# Side-chain replacements in a nanobody against a Chloroflexota protein

The target is a virulence factor domain-containing protein from Chloroflexota.

Target sequence: MTAKYQIIYWRDIPAQVKMKIGRKRSSRPLSARFMAAVDAAAMQAGLTDSDGYMAEWRMGDCQEIPGEPEAFAEALVAQLEADYPGDRLRQMVKQGGWEA

Starting nanobody, numbered sequentially along the chain: QVQLVESGGGLVQAGGSLRLSCVVSGSISRGYIMGWYRQAPGKQRELVAAIFSAGATSYVDSVKGRFTISKDNAKKTVYLQMNSLKPEDTADYFCNLARITPTGEKVWGQGTQVTVSS

This is the structural model for those sequences.
Amino acid sequence: MTAKYQIIYWRDIPAQVKMKIGRKRSSRPLSARFMAAVDAAAMQAGLTDSDGYMAEWRMGDCQEIPGEPEAFAEALVAQLEADYPGDRLRQMVKQGGWEA
Amino acid sequence: QVQLVESGGGLVQAGGSLRLSCVVSGSISRGYIMGWYRQAPGKQRELVAAIFSAGATSYVDSVKGRFTISKDNAKKTVYLQMNSLKPEDTADYFCNLARITPTGEKVWGQGTQVTVSS
Repeated sequence: MTAKYQIIYWRDIPAQVKMKIGRKRSSRPLSARFMAAVDAAAMQAGLTDSDGYMAEWRMGDCQEIPGEPEAFAEALVAQLEADYPGDRLRQMVKQGGWEA
Repeated sequence: QVQLVESGGGLVQAGGSLRLSCVVSGSISRGYIMGWYRQAPGKQRELVAAIFSAGATSYVDSVKGRFTISKDNAKKTVYLQMNSLKPEDTADYFCNLARITPTGEKVWGQGTQVTVSS
């Protein structure tokens, strides 16, 4: 079974992990604080209309998943949750969703 | 700049063991996934094991129970312990680091050859 993953970002803020498992597709959202950060960053950046906001969504690289796809996706979500503590997200919001 | 240097390959009899090492030089301050890939002659490079910076691991079915990926943060080294080796494990083994970022940077080592004789 061939499986791949892809992380979906709004500017530099991650929001969900998408998976392709054979012909099936699914997604896992990150915890609510990430979308809250996206919303706040969009407000900070003045992107309050739908066209400006939607244009900032980015898809990360599509990459292979070794082993059990659901266990890998769970580990990846946990890694992202740990990598983006609240102070990092708050700083990104101040920068309009960008980091550095 | 991040660089990866593999070592520990060699010739071993079937049923034997080897431990591969991948030393990371440079600075890594963000989340990453490190992996061991292998490439046999005439075949595509395949991922065999991965380890997240937080420590979670994943393996392809063909090596599960025989190979163990691990890391030593103090030594900035990732290991692949390869037990119960089979002739079909013969390949060049490559260490890889993939950053978990929107632009996604990957770094590859030069590889180390593993030959398993029957």

The structures and binding effects described here, however plausible, are computed predictions and have not been measured.

## 1. Positions 31 and 102

Aspartate in place of Gly31 in CDR1, with methionine in place of Pro102 in CDR3, is predicted to be strongly deleterious. In the starting design, Gly31 grazes target Gln79 and Asp83, while Pro102 rests against target Tyr9 and Arg58. The variant cannot be placed reliably on the target, so contacts cannot explain the loss. The starting design remains the current lead.

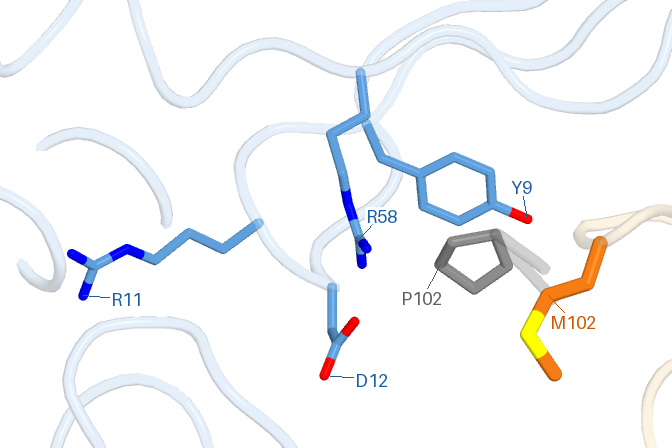
Methionine in place of Pro102, laid onto the earlier pose near target Tyr9 and Arg58, with the old side chain gray, the new one orange and target residues blue. Dashes in these pictures mark polar contacts in a single prediction; only those that persist from model to model count as bonds in the text.

## 2. Positions 101 and 104

With serine in place of both Thr101 and Gly104 in CDR3, the nanobody is expected to be a stronger binder. Two marginal contacts become firmer: the backbone at position 101 hydrogen-bonds to target Tyr9, and Ser104 lies against target Asp61. The loop probably seats better, although neither replacement can be credited alone. This variant becomes the current lead.

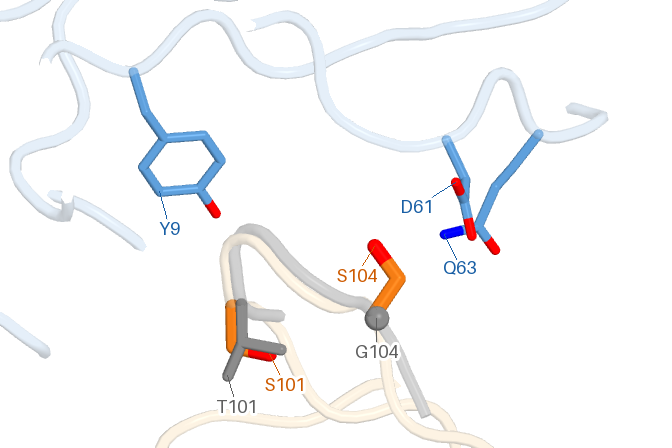
Serine in place of Thr101 and Gly104, beside target Tyr9, Asp61 and Gln63.

## 3. Positions 31 and 59

Asparagine in place of Gly31 and tryptophan in place of Tyr59 in CDR2 are together predicted to be highly deleterious. In the current lead, both positions form main-chain hydrogen bonds, Gly31 with target Asp83 and Tyr59 with the backbone of target Gly67. Larger side chains might disturb these close approaches, but the variant's binding geometry is too uncertain to tell.

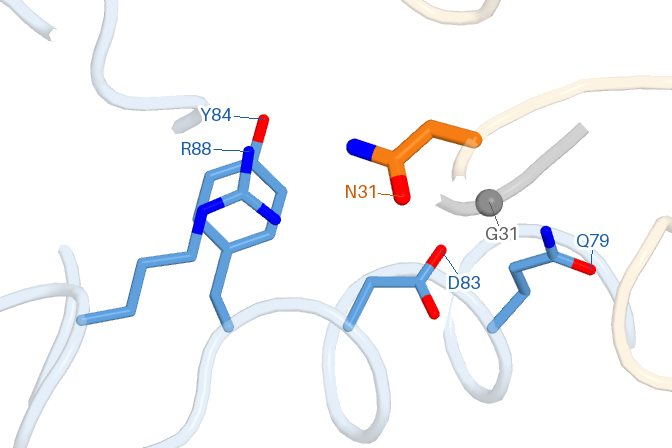
Asparagine in place of Gly31, near target Gln79, Asp83 and Arg88.

## 4. Positions 33 and 102

A variant with valine in place of Ile33 in CDR1 and tyrosine in place of Pro102 is expected to be a much weaker binder. Valine loses faint contacts with target Tyr5 and Phe72. Tyrosine gives up proline's contact with target Asp12, but reaches target Met59 and Gly60 and makes backbone hydrogen bonds with target Tyr9 and Asp61. The added contacts do not explain the result; proline's restraint of the loop may matter more.

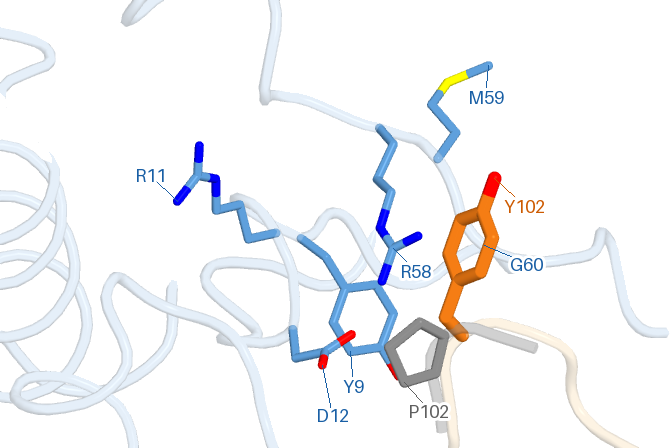
Tyrosine in place of Pro102, among target Tyr9, Asp12, Arg58, Met59 and Gly60.

## 5. Position 33

Leucine in place of Ile33 is predicted to be neutral. It settles against target Phe72, which isoleucine only brushes, but this closer hydrophobic contact brings no evident benefit. The current lead keeps Ile33.

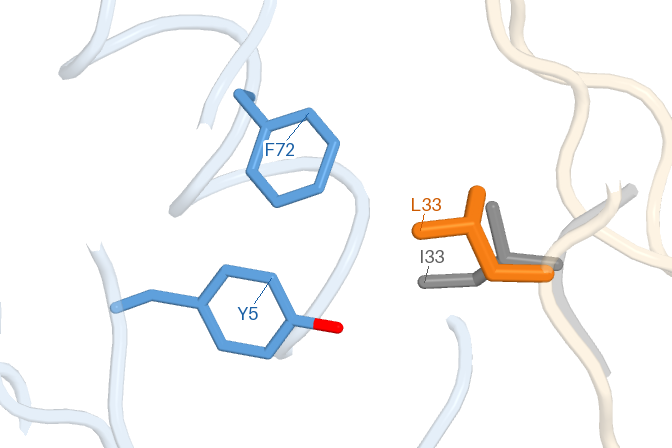
Leucine in place of Ile33, with target Tyr5 and Phe72.

## 6. Positions 52 and 106

Alanine in place of Phe52 in CDR2, combined with threonine in place of Lys106 in CDR3, is predicted to be severely deleterious. The phenyl ring spans Phe72, Ala75, Leu76 and Gln79 on a target helix, whereas alanine reaches only Gln79. Threonine also loses lysine's hydrogen bond to target Gln63.

Elsewhere in the binder, Ser58 loses its packing against target Pro66, and new contacts from Ile33 and Ser53 do not compensate. Uncovering the largely hydrophobic helix face is a likely cause, though the two replacements are not separated.

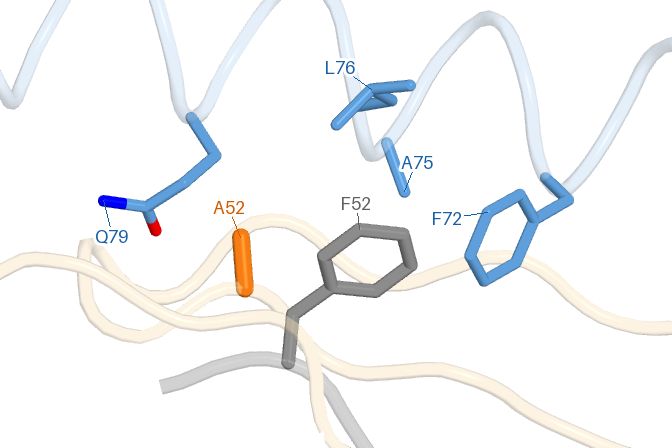
Alanine in place of Phe52, opposite target Phe72, Ala75, Leu76 and Gln79.

## 7. Position 56

With glycine in place of Ala56 in CDR2, a far weaker binder is expected. A light contact with target Ala75 disappears, as does the packing of binder Ser58 against target Pro66. The penalty is large for one methyl group, suggesting that glycine's flexibility unsettles the loop.

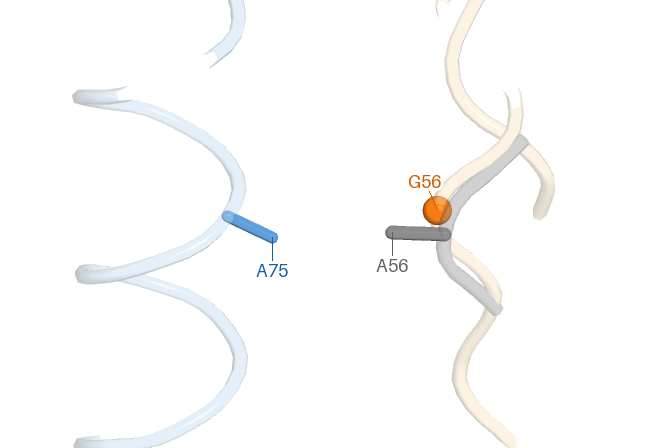
Glycine in place of Ala56, near target Ala75.

## 8. Positions 54 and 58

Leucine in place of Ala54 and alanine in place of Ser58, both in CDR2, are predicted to be beneficial. Leucine keeps the backbone hydrogen bond to target Gln79 and lays its side chain across Gln79 and Ala82 on the target helix. Ala58 gives up a hydrogen bond to the backbone of target Pro66 but stays against that residue and target Phe72. Binder Ser53 gains a backbone hydrogen bond to target Gln79.

Better nonpolar coverage plausibly outweighs the lost hydroxyl. Both replacements enter the current lead.

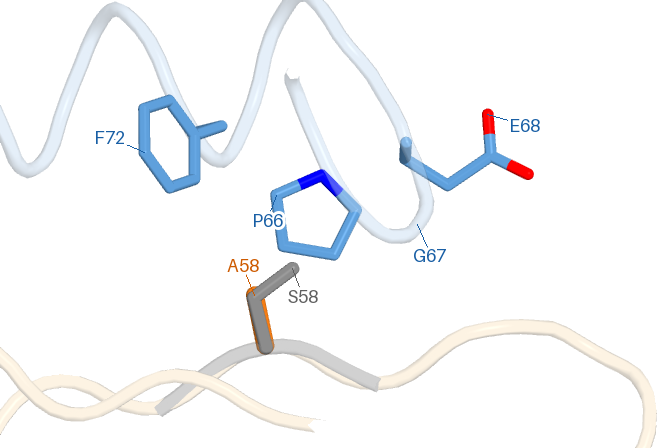
Alanine in place of Ser58, beside target Pro66, Gly67 and Phe72.

## 9. Position 99

Glutamate in place of Arg99 in CDR3 is predicted to be strongly deleterious. Neither residue contacts the target consistently, so direct interactions offer no explanation. Binder Arg30 loses its packing against target Arg88, while binder Ala50 meets target Pro66. The charge reversal may alter the loop or be unfavorable near a target that is acidic overall.

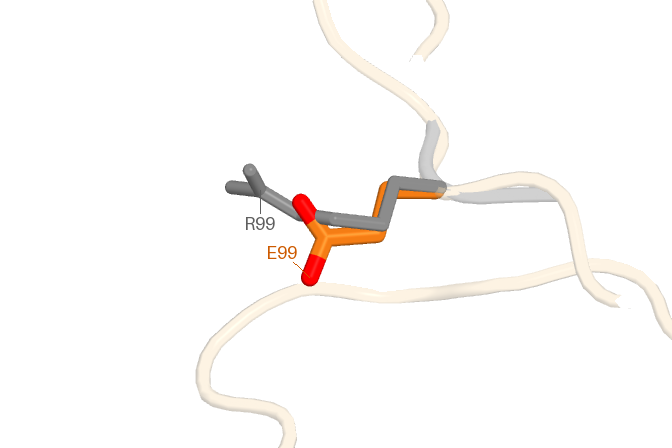
Glutamate in place of Arg99, with no target residue near enough to draw.

## 10. Positions 101 and 102

Given isoleucine in place of Ser101 and threonine in place of Pro102, the nanobody is expected to be a much weaker binder. Isoleucine preserves the backbone hydrogen bond to target Tyr9 and leans against that residue. Threonine, however, loses proline's contacts with target Tyr9, Asp12 and Arg58, and merely skims target Asp61, which binder Ser104 no longer rests against. The loop appears to have shifted from its seat.

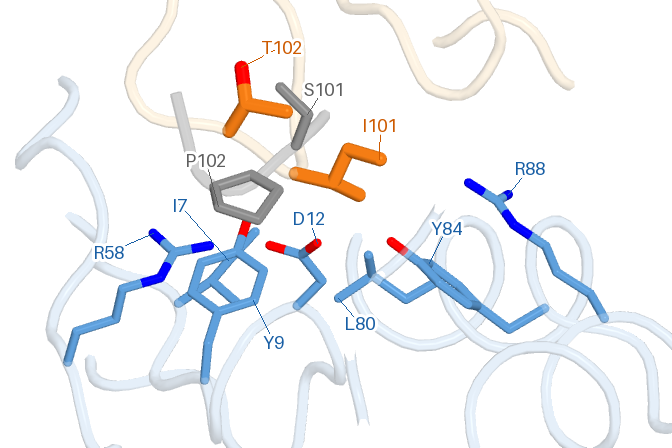
Isoleucine in place of Ser101 and threonine in place of Pro102, near target Tyr9, Asp12 and Arg58.

## 11. Position 98

Leucine in place of Ala98 in CDR3 is predicted to be beneficial. Alanine hardly reaches target Gln63, whereas leucine lies against it, and binder Lys106 now hydrogen-bonds to the same residue. The longer side chain may fill a gap and steady the glutamine for its polar partner. This variant becomes the current lead.

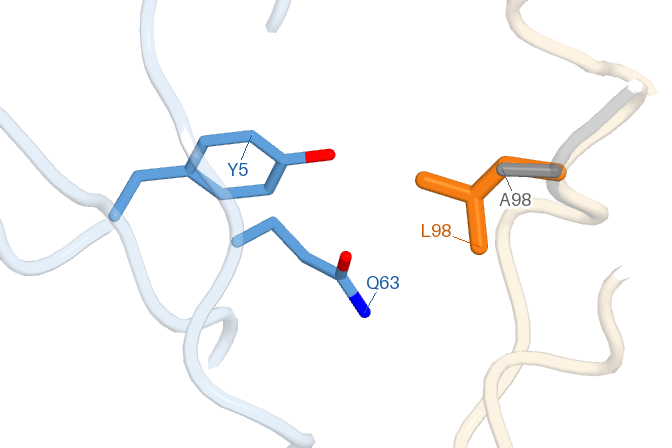
Leucine in place of Ala98, with target Tyr5 and Gln63.

## 12. Position 31

Glutamate in place of Gly31 is expected to give a weaker binder. Where glycine only grazes the target, glutamate contacts target Asp83 and forms a salt bridge with target Arg88. Binder Arg30 is relieved of its like-charge approach to Arg88, but loses both its packing there and its salt bridge with target Glu99. The new ion pair seems not to repay the disturbance next door.

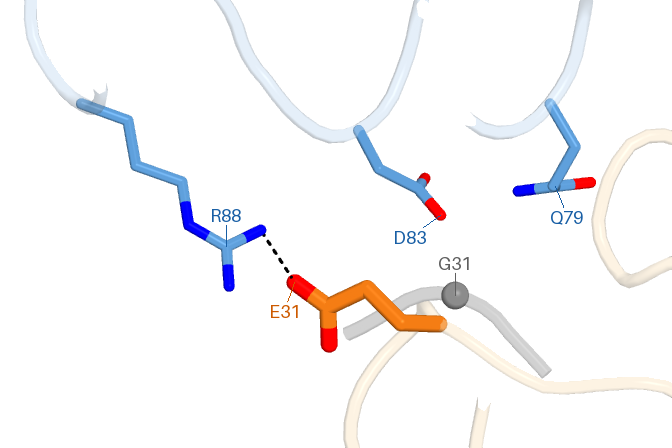
Glutamate in place of Gly31, beside target Gln79, Asp83 and Arg88.

## 13. Positions 54 and 101

Asparagine in place of Leu54, with isoleucine in place of Ser101, is predicted to be highly deleterious. The polar asparagine retains none of leucine's hold on target Gln79 and Ala82. Isoleucine keeps the backbone bond to target Tyr9, but binder Pro102 parts from target Asp12, and binder Arg30 loses its salt bridge. Either replacement could contribute, especially as Ile101 also appears in variant 10.

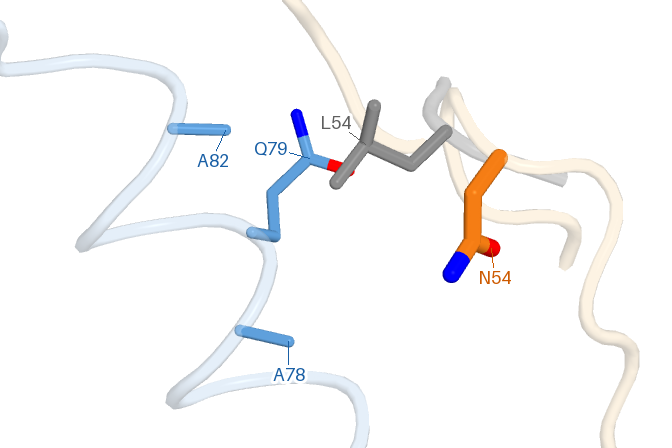
Asparagine in place of Leu54, near target Ala78, Gln79 and Ala82.

## 14. Position 104

For glutamine in place of Ser104, the predicted effect is neutral. Glutamine keeps the contact with target Asp61, hydrogen-bonds to its backbone and extends to target Gly60. The cost of ordering and desolvating a longer polar side chain may cancel these gains. Ser104 stays in the current lead.

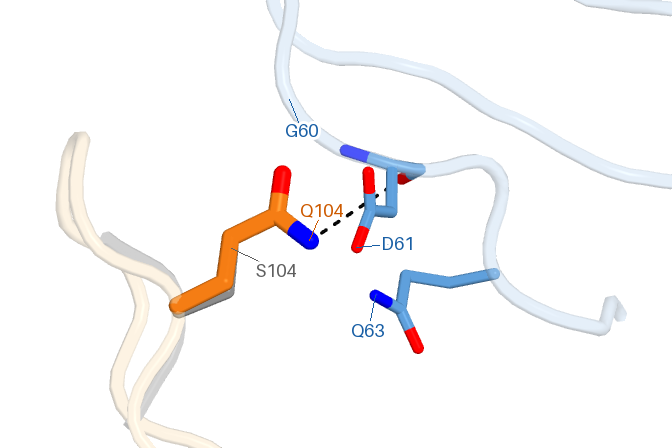
Glutamine in place of Ser104, with target Gly60, Asp61 and Gln63.

## 15. Positions 101 and 102

Phenylalanine in place of Ser101 and tyrosine in place of Pro102 are expected to make a far weaker binder. Position 101 loses its hydrogen bond to target Tyr9 and disengages. Tyrosine stays against target Tyr9 and Arg58, adding hydrogen bonds to the latter and to the backbone of target Arg11. Yet binder Arg30 loses its salt bridge and binder Lys106 its hydrogen bond, suggesting that the two rings are accommodated at the expense of the wider fit.

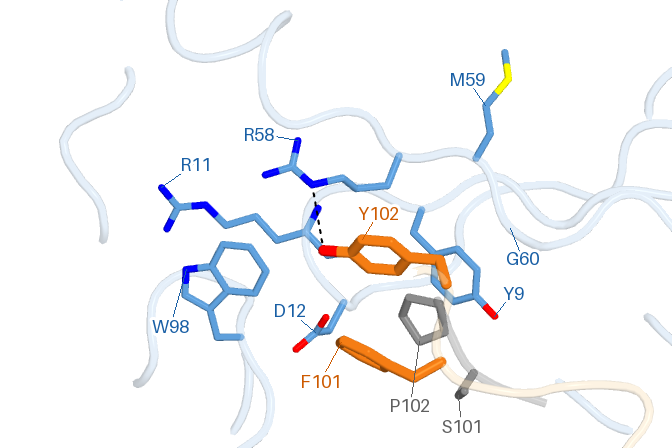
Phenylalanine in place of Ser101 and tyrosine in place of Pro102, near target Tyr9, Arg11 and Arg58.

## 16. Positions 98 and 100

Phenylalanine in place of Leu98, with alanine in place of Ile100 in CDR3, is predicted to be strongly deleterious. Phenylalanine still meets target Gln63. Alanine trades isoleucine's close fit against target Gln79 and Leu80 for glancing contacts with target Ile7, Tyr9 and Tyr84. A new backbone hydrogen bond from binder Tyr32 to target Gln79 does not compensate. Lost hydrophobic bulk is a plausible cause, although the ring at position 98 may contribute.

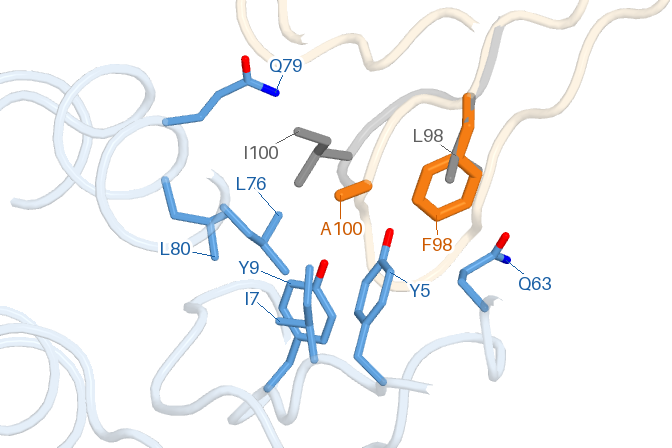
Phenylalanine in place of Leu98 and alanine in place of Ile100, among target Tyr9, Gln63, Gln79 and Leu80.

## What the target wants

The best design overall is variant 11, which carries Leu54, Ala58, Leu98, Ser101 and Ser104. Its interface is modelled with confidence, and it is expected to be a much stronger binder than the starting nanobody.

Final sequence: QVQLVESGGGLVQAGGSLRLSCVVSGSISRGYIMGWYRQAPGKQRELVAAIFSLGATAYVDSVKGRFTISKDNAKKTVYLQMNSLKPEDTADYFCNLLRISPTSEKVWGQGTQVTVSS

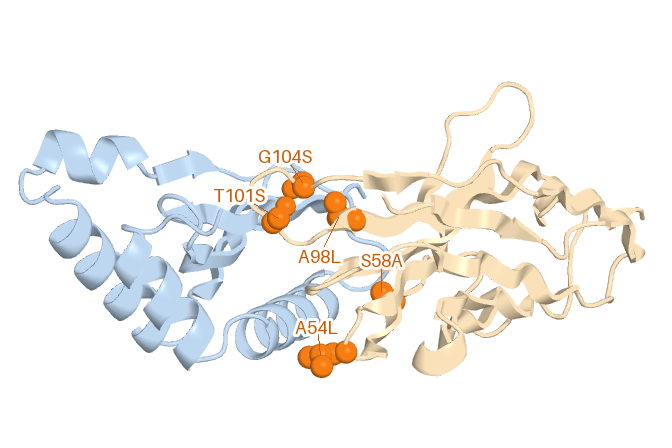
The final complex, with the target pale blue, the binder pale orange and side chains that differ from the start as orange spheres.

Along the target helix from Phe72 to Ala82, the predictions favor substantial hydrophobic side chains: the binder's aromatic Phe52 and aliphatic Leu54 and Ile100, supported by hydrogen bonds from CDR2 to target Gln79. Binder Leu47, Ala58 and Val60 give target Pro66 nonpolar surroundings, while binder Tyr59 pairs backbones with target Gly67. In CDR3, the favored arrangement sets Leu98 and Lys106 against target Gln63, a small Ser101 and rigid Pro102 at target Tyr9, and serine or glutamine at position 104 beside target Asp61.

The predictions also favor keeping binder Gly31, Ala56 and Arg99, despite their sparse contacts. They argue against glutamate at binder position 31 or 99 and glycine at 56. On the less direct evidence of paired replacements, they also disfavor shrinking Phe52 or Ile100, making position 54 polar, enlarging Ser101 or replacing Pro102. Added hydrogen bonds and salt bridges bring no assured predicted benefit, particularly when existing contacts are lost in making them.